This site on the Cyclin N-terminal domain of Schizosaccharomyces pombe G2/mitotic-specific cyclin cdc13 poses a problem of mixed chemistry. Arginines, carboxylates and hydrophobic side chains lie close together, so a binder has to cover nonpolar surface while finding partners for charges of both signs.

Target sequence: DIFEYLNELEIETMPSPTYMDRQKELAWKMRGILTDWLIEVHSRFRLLPETLFLAVNIIDRFLSLRVCSLNKLQLVGIAALFIASKYEEVMCPSVQNFVYMADGGYDEEEILQAERYILRVLEFNLA

Starting antibody Fv: VH: QVQLVQSGAEVKKPGASVKVSCKASGYTFTVHNMEWVRQAPRQGLEWMGEITLFNGDARLNQKFKDRVTMTRDTSTSTVYMELSSLRSEDTAVYYCARIGKRFALDYWGQGTLVTVSS VL: DIVMTQTPLSLSVTPGQPASISCRSSQSLLLLSGINRLYWYLHKPGQPPQLLIYEASNRYSGVPDRFSGSGSGTDFTLKISRVEAEDVGVYYCMQGLEAPYTFGGGTKVEIK

Predicted starting complex, target first:
């Protein structure tokens, strides 16, 4: 059921299937590592499946539109999950929940700035 | 400094319920998930479940799913674990433990002995 | 459920001598990132358990360097290079990959 909805949404908001060719520092393996980590965070935070799928879509759409350095990939992932949580969850995690998950990699302001930037790049089109 | 202070020891009869509290201080309560782990006499450690404190949702060990409830009160920074339909084999020390970075259980409460006897 | 098997069940060690504890999981604990979701805890008499090693090989803050963890996938080892009196207790490995999170049966370390 959820897979049918996400497949239909994927068609309408489909990121470029070859976007990784345009990335200078990234490869599909690195996306795999990121998504594996996001699945773990999603499970621990007890978030809805919709939240995870939206976050992955946000990541892929963003990376289709902007070149991202390797050291910012996790930040993109964190910010995408934060955005998706606020869209899909009744009670979403705070930015501080994500700060501790980053284990010193990013502070609150960096996550909030990334959130704002991603939303601007996507022109607030999350559906 | 991080502290987890648990409620005191309890003696219960079979069939009763027990509710153990764990009051957290020294950090932002809702940022870290909390786990409950128990140890029966002469036995090892057993994971009972984990509660996500910002939303109150819990993931419970299937062994206990019908008998255990985990809740929290954000206004008092307190987590609760309630175990119902007590049996003699539920006699154990019950610990709360905070999930820290890298999902490690970095701080533990002092433990609460629950004795179930007729 | 992931089964965690510890050996030996107990060790009696002369102070200053090494100790080695084995932990085996019924399935791999290794993530794509190269991280293993394996932890070691020490349960000293009269105290709650304490974290020693996270992610198979990283010492937690304040843990002496005589403790070291190694291994990957399904086979893990905790070593104490020189056992001291304060190291007495029961050592547990724990997998944090998949709920229900499970502990090994414990290894009791005693001083001869």
């Amino acid at each position: 059921d959820i897979f049918e909805y996400l497949n239909e949404l994927e068609i309408e908001t489909m990121p470029s299937p070859t976007y990784m060719d345009r990335q200078k520092e990234l490869a599909w393996k690195m996306r795999g590592i990121l998504t594996d980590w996001l699945i773990e965070v999603h499970s621990r935070f007890r978030l809805l499946p919709e939240t995870l799928f939206l976050a992955v879509n946000i990541i892929d759409r963003f990376l289709s539109l902007r070149v991202c350095s390797l050291n910012k990939l996790q930040l993109v992932g964190i910010a995408a999950l934060f955005i998706a949580s606020k869209y899909e969850e009744v009670m979403c995690p705070s930015v501080q929940n994500f700060v501790y998950m980053a284990d010193g990699g990013y502070d609150e302001e960096e996550i909030l700035q990334a959130e704002r930037y991603i939303l601007r790049v996507l022109e607030f089109n999350l559906a | 400094q991080v502290q987890l202070v648990q409620s005191g020891a309890e003696v219960k009869k079979p069939g009763a319920s027990v509710k153990v509290s764990c009051k957290a201080s020294g950090y932002t309560f809702t940022v870290h998930n909390m786990e409950w782990v128990r140890q029966a006499p002469r036995q090892g450690l057993e994971w009972m479940g984990e509660i996500t404190l910002f939303n109150g949702d819990a993931r419970l060990n299937q062994k206990f799913k019908d008998r255990v409830t985990m809740t929290r009160d954000t206004s008092t920074s307190t987590v609760y674990m309630e175990l119902s339909s007590l049996r003699s084999e539920d006699t154990a020390v019950y610990y709360c433990a905070r999930i820290g970075k890298r999902f490690a259980l970095d701080y533990w409460g002092q433990g609460t002995l629950v004795t179930v006897s007729s | 459920d992931i089964v965690m098997t510890q050996t030996p069940l107990s060790l009696s060690v002369t102070p200053g001598q090494p100790a080695s504890i084995s932990c085996r999981s019924s399935q791999s604990l290794l993530l794509l990132s190269g991280i293993n979701r394996l932890y070691w805890y020490l349960h000293k008499p009269g105290q709650p358990p304490q974290l020693l090693i996270y992610e198979a090989s990283n010492r937690y803050s304040g843990v002496p360097d005589r403790f070291s963890g190694s291994g990957s996938g399904t086979d893990f080892t905790l070593k104490i290079s020189r056992v001291e009196a304060e190291d007495v207790g029961v050592y547990y490995c724990m997998q944090g990959l998949e709920a229900p999170y499970t502990f090994g049966g414990g290894t009791k370390v005693e001083i001869k």

All structures and changes in binding here come from computation, not measurement. Numbering is sequential along each chain. Binder residues are labelled heavy or light; all others belong to the target. Each candidate is made from, and compared with, the parent sequence, the best design so far.

## Candidate 1

Under heavy H32F+T52I+A58S+K101I, the predicted interface becomes neither stronger nor weaker. The isoleucines give up a hydrogen bond to the Arg44 backbone and a salt bridge to Asp103, while heavy Phe32 still meets Tyr100. New contacts with Arg46, from heavy Ile52 and the heavy Ser58 backbone, may compensate.

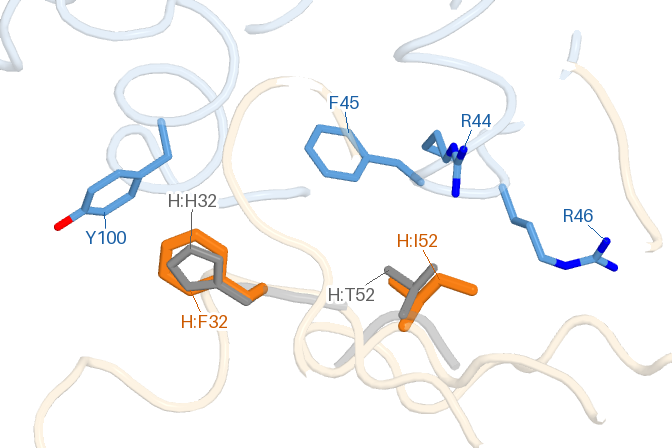
Heavy T52I and H32F near Arg44, Phe45, Arg46 and Tyr100, with old side chains gray, new ones orange and target residues blue. Throughout, dashed lines are the polar contacts of just the one model drawn; the description keeps to bonds found in a majority of the models.

## Candidate 2

The heavy V31L variant shows slightly better predicted binding and becomes the parent sequence. In CDR-H1, leucine rests against Gln96 and Asn97, giving up valine's Tyr100 contact and backbone hydrogen bond to Asn97. The small gain may arise elsewhere, as the heavy Lys101 backbone now bonds to Tyr100.

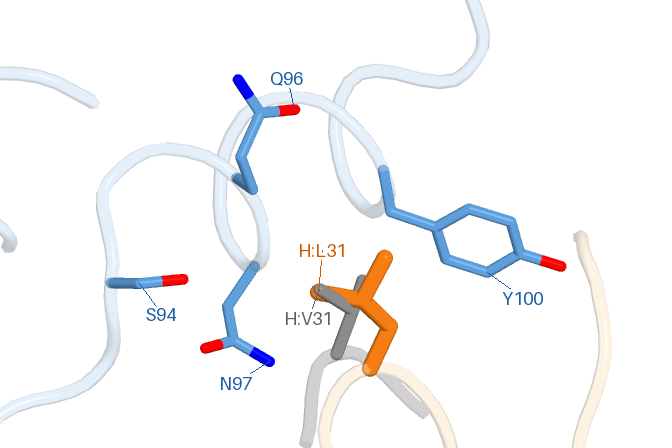
Heavy V31L near Gln96, Asn97 and Tyr100.

## Candidate 3

In silico, heavy E35D+T52Y+G100V with light G96W should sharply lower affinity. In the parent sequence, heavy Glu35 pairs with Arg44, heavy Thr52 bonds to its backbone, and light Gly96 grazes it. A shorter acid and bulkier neighbours could spoil that fit, but the variant cannot be placed reliably.

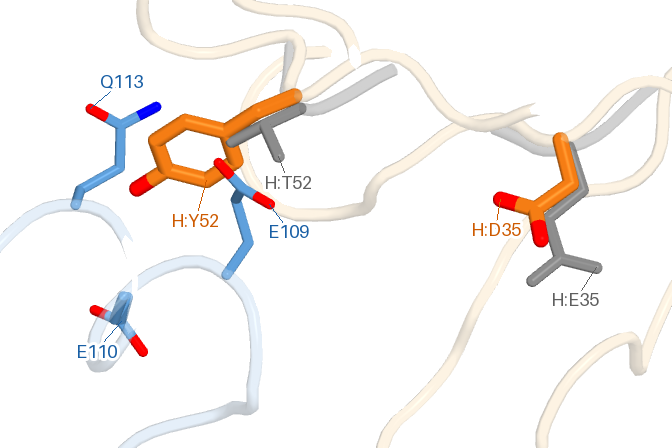
Heavy T52Y and E35D with Glu109, Glu110 and Gln113, the old binder overlaid on the new pose.

## Candidate 4

The variant with heavy L31S+D57E+K101Y and light Y101I is predicted to be a far weaker binder than the parent sequence. The swaps alter the acid paired with Arg46 and remove the lysine paired with Asp103 and the tyrosine bonded to Arg44. With no trustworthy pose, their effects cannot be separated.

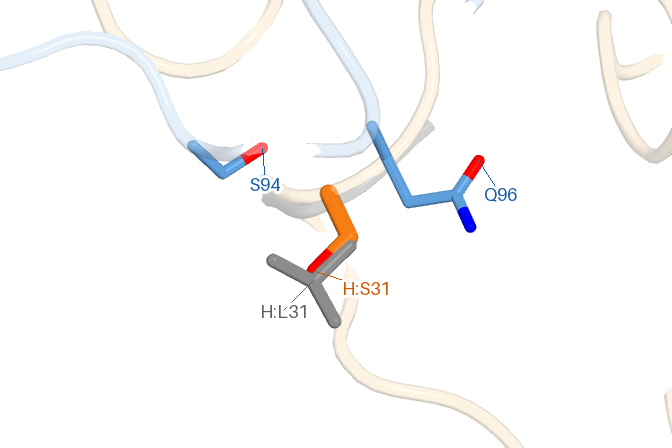
Heavy L31S with Ser94 and Gln96, the old binder overlaid on the new pose.

## Candidate 5

With heavy N55K, computed binding comes out weaker. This CDR-H2 asparagine bonds to the Phe45 backbone; lysine instead reaches the Arg46 backbone and Glu89. The binder shifts, and heavy Thr30 and heavy Asn33 lose hydrogen bonds to Asn97 and Arg44, probably outweighing the new salt bridge.

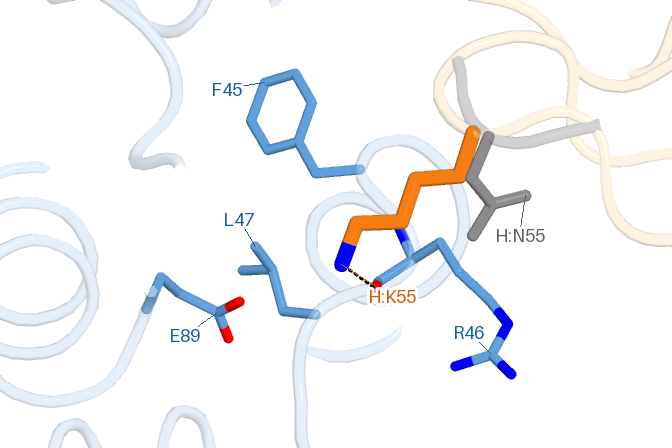
Heavy N55K with Phe45, Arg46 and Glu89, the old binder overlaid on the new pose.

## Candidate 6

Following heavy N33D+T52W+F54T and light R37N, the target is expected to be bound far worse. Both partners of the Arg44 backbone change, the ring covering Phe45, Cys92 and Pro93 disappears, and Glu40 loses its arginine. Any of these could matter, since the resulting pose is uncertain.

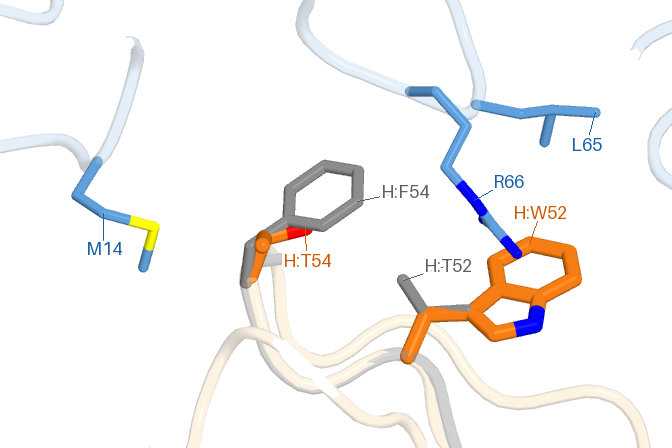
Heavy F54T and T52W with Met14, Leu65 and Arg66, the old binder overlaid on the new pose.

## Candidate 7

Under heavy I99L+F103W, the modelled interface becomes stronger, and both CDR-H3 swaps are carried forward. Leucine settles against Arg44, which isoleucine only grazes. Tryptophan keeps phenylalanine's contacts with Glu40, Arg44 and Met101 and adds Val41. Closer packing around Arg44 is a plausible cause, though this pair alone cannot apportion credit.

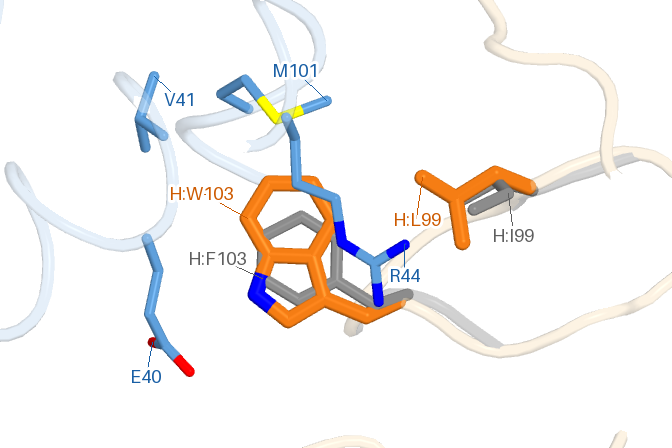
Heavy F103W and I99L near Glu40, Val41, Arg44 and Met101.

## Candidate 8

On this parent sequence, the heavy N55K variant shows essentially unchanged predicted binding. Lysine now keeps the Phe45 backbone bond and adds one to Arg46, but heavy Asp57 loses its Arg46 salt bridge. The effect of this swap seems to depend on its surroundings.

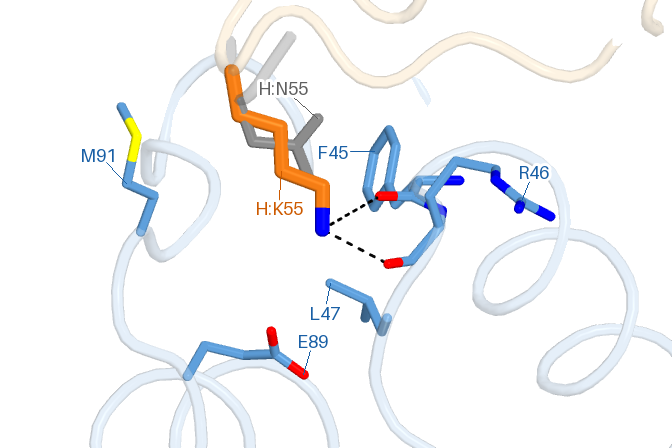
Heavy N55K near Phe45, Arg46, Glu89 and Met91.

## Candidate 9

In silico, heavy H32Y+N33L with light L31R+S33T should lower affinity. Light Arg31 gains salt bridges to Asp36 and Glu40, but heavy Leu33 loses asparagine's bond to the Arg44 backbone and scarcely reaches the target. Heavy Asn55 also releases Phe45. These losses may outweigh the new charge pairing.

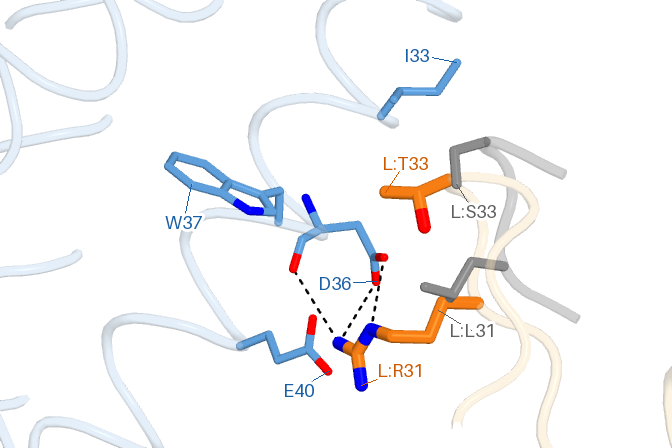
Light L31R and S33T near Ile33, Asp36 and Glu40.

## Candidate 10

The variant with heavy K101E and light L31K is predicted to bind much like the parent sequence. Glutamate turns a salt bridge with Asp103 into a meeting of like charges, while light Lys31 pairs with Asp36 and Glu40, where leucine offers little. The two effects may cancel.

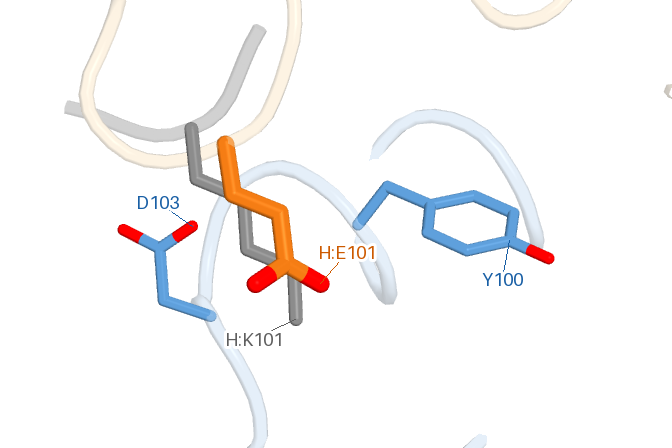
Heavy K101E near Tyr100 and Asp103.

## Candidate 11

With heavy T52V, computed binding comes out about equal. Valine has threonine's shape without its hydroxyl, so it keeps the packing against Phe45 and Arg46 and drops the bond to the Arg44 backbone. That hydrogen bond appears dispensable.

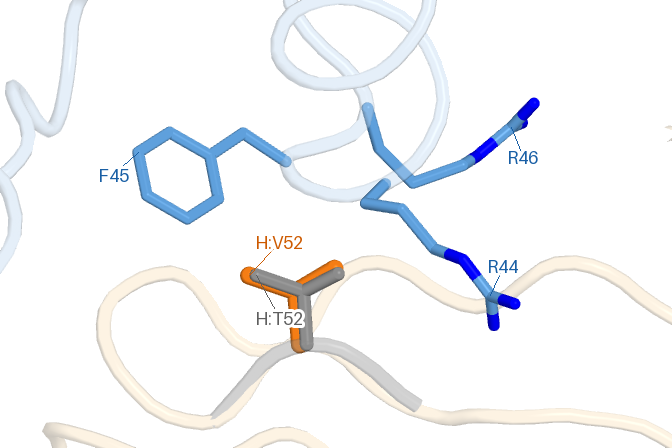
Heavy T52V near Arg44, Phe45 and Arg46.

## Candidate 12

Following heavy W103F, the target is expected to be bound about as well, and tryptophan stays. Phenylalanine loses Val41 but still covers Glu40, Arg44 and Met101. Either ring serves, which suggests that heavy Leu99 supplies much of the gain in candidate 7.

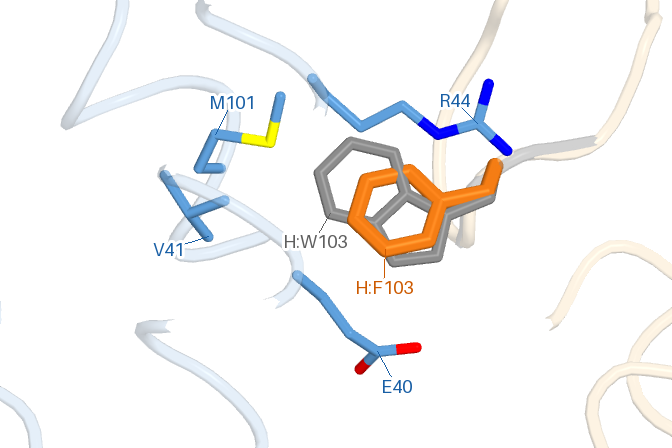
Heavy W103F near Glu40, Val41, Arg44 and Met101.

## Candidate 13

Under heavy L31V+T52V+R102G with light L31R, the predicted interface becomes stronger, and this becomes the parent sequence. Light Arg31 bridges Asp36 and Glu40 and bonds to the Asp36 backbone, this time with heavy Asn33 intact. Heavy Val31 regains Tyr100, heavy Val52 keeps its packing, and heavy Gly102 trades the Asp103 salt bridge for a backbone hydrogen bond. The arginine probably contributes, though it is not isolated here.

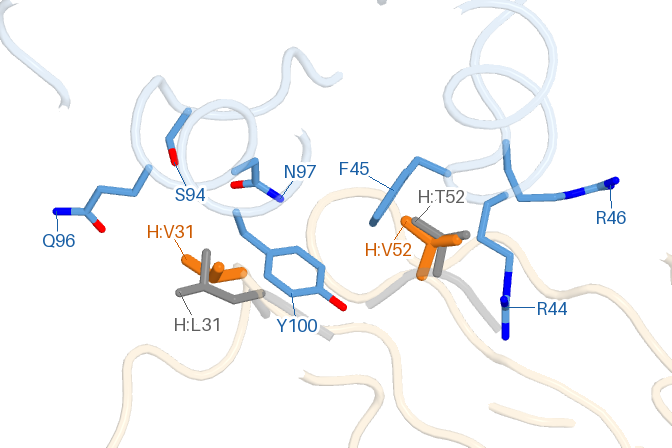
Heavy L31V and T52V near Phe45, Arg46, Gln96 and Tyr100.

## Candidate 14

The heavy N33I+N55K variant shows about the same predicted binding. Isoleucine forfeits the Arg44 backbone bond but, unlike the earlier leucine, lies snugly against Arg44 and Phe45. Lysine adds an Arg46 backbone bond and a Glu89 salt bridge. Either the packing or the lysine could offset the loss.

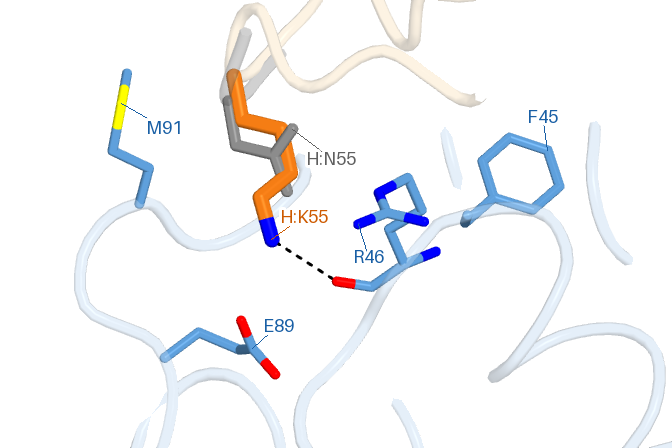
Heavy N55K near Arg46, Glu89 and Met91.

## Candidate 15

In silico, heavy W103V should lower affinity. Tryptophan spans Glu40, Val41, Arg44 and Phe45, whereas valine makes no lasting contact. Heavy Glu35 and heavy Glu50 also lose their salt bridges to Arg44, suggesting that the ring helps hold that arginine against its acidic partners.

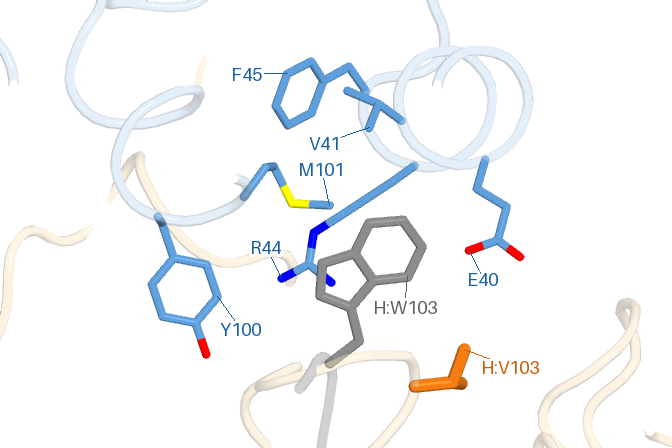
Heavy W103V near Glu40, Val41, Arg44 and Phe45.

## Candidate 16

The variant with heavy G100F and light L32R is modelled as a weaker binder. Phenylalanine replaces glycine's backbone bond to Tyr100 with packing, and light Arg32 leaves Ile33 to pair with Glu10 and Asp36. Meanwhile heavy Glu35 loses Arg44 and heavy Leu99 loses its Tyr100 bond, so disruption at the centre may outweigh gains at the edge.

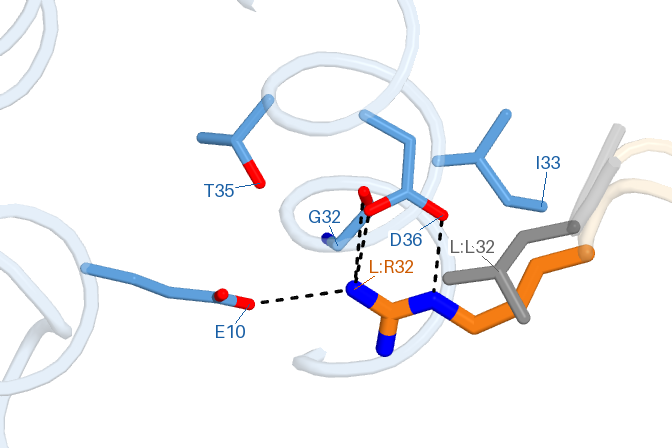
Light L32R near Glu10, Gly32, Ile33 and Asp36.

## Candidate 17

With light R31Y, predicted binding comes out weaker. Tyrosine keeps the Asp36 backbone bond and touches both Asp36 and Glu40, but forms neither salt bridge. No other contacts change, which points to positive charge as the useful property here.

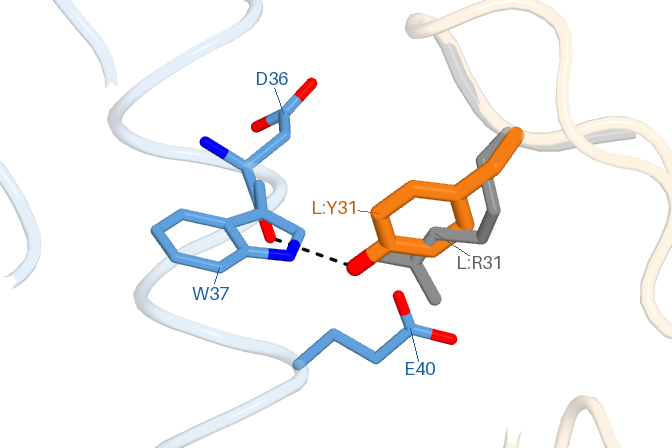
Light R31Y near Asp36, Trp37 and Glu40.

## What this target wants

The best design is candidate 13, predicted to bind far better than the start, with a confidently modelled interface. Its net swaps are heavy T52V+I99L+R102G+F103W and light L31R.

Final sequence: VH: QVQLVQSGAEVKKPGASVKVSCKASGYTFTVHNMEWVRQAPRQGLEWMGEIVLFNGDARLNQKFKDRVTMTRDTSTSTVYMELSSLRSEDTAVYYCARLGKGWALDYWGQGTLVTVSS VL: DIVMTQTPLSLSVTPGQPASISCRSSQSLLRLSGINRLYWYLHKPGQPPQLLIYEASNRYSGVPDRFSGSGSGTDFTLKISRVEAEDVGVYYCMQGLEAPYTFGGGTKVEIK

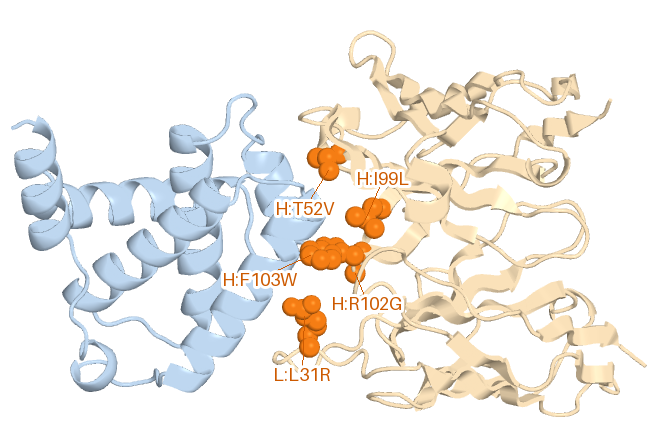
The final complex, target pale blue and binder pale orange, with side chains that differ from the start as orange spheres.

The predictions favor enclosing Arg44 with acids at heavy 35 and 50, leucine at heavy 99, tyrosine at light 101 and an aromatic ring at heavy 103. Next door, Asp36 and Glu40 favor positive charge at light 31, supported by light Arg37.

Heavy Phe54 covers the hydrophobic patch around Phe45 and Pro93, and heavy Asp57 pairs with Arg46, though neither is tested alone. Compact threonine or valine suits heavy 52, heavy 33 seems to need continued contact with Arg44, and glycines at heavy 100 and 102 offer backbone bonds to Tyr100 and Asp103.

The predictions disfavor a small side chain at heavy 103 and loss of charge at light 31. Large rings at heavy 52 or 100 also fare poorly, although only combinations test them. A new peripheral salt bridge appears to be a poor trade whenever it loosens the hold on Arg44.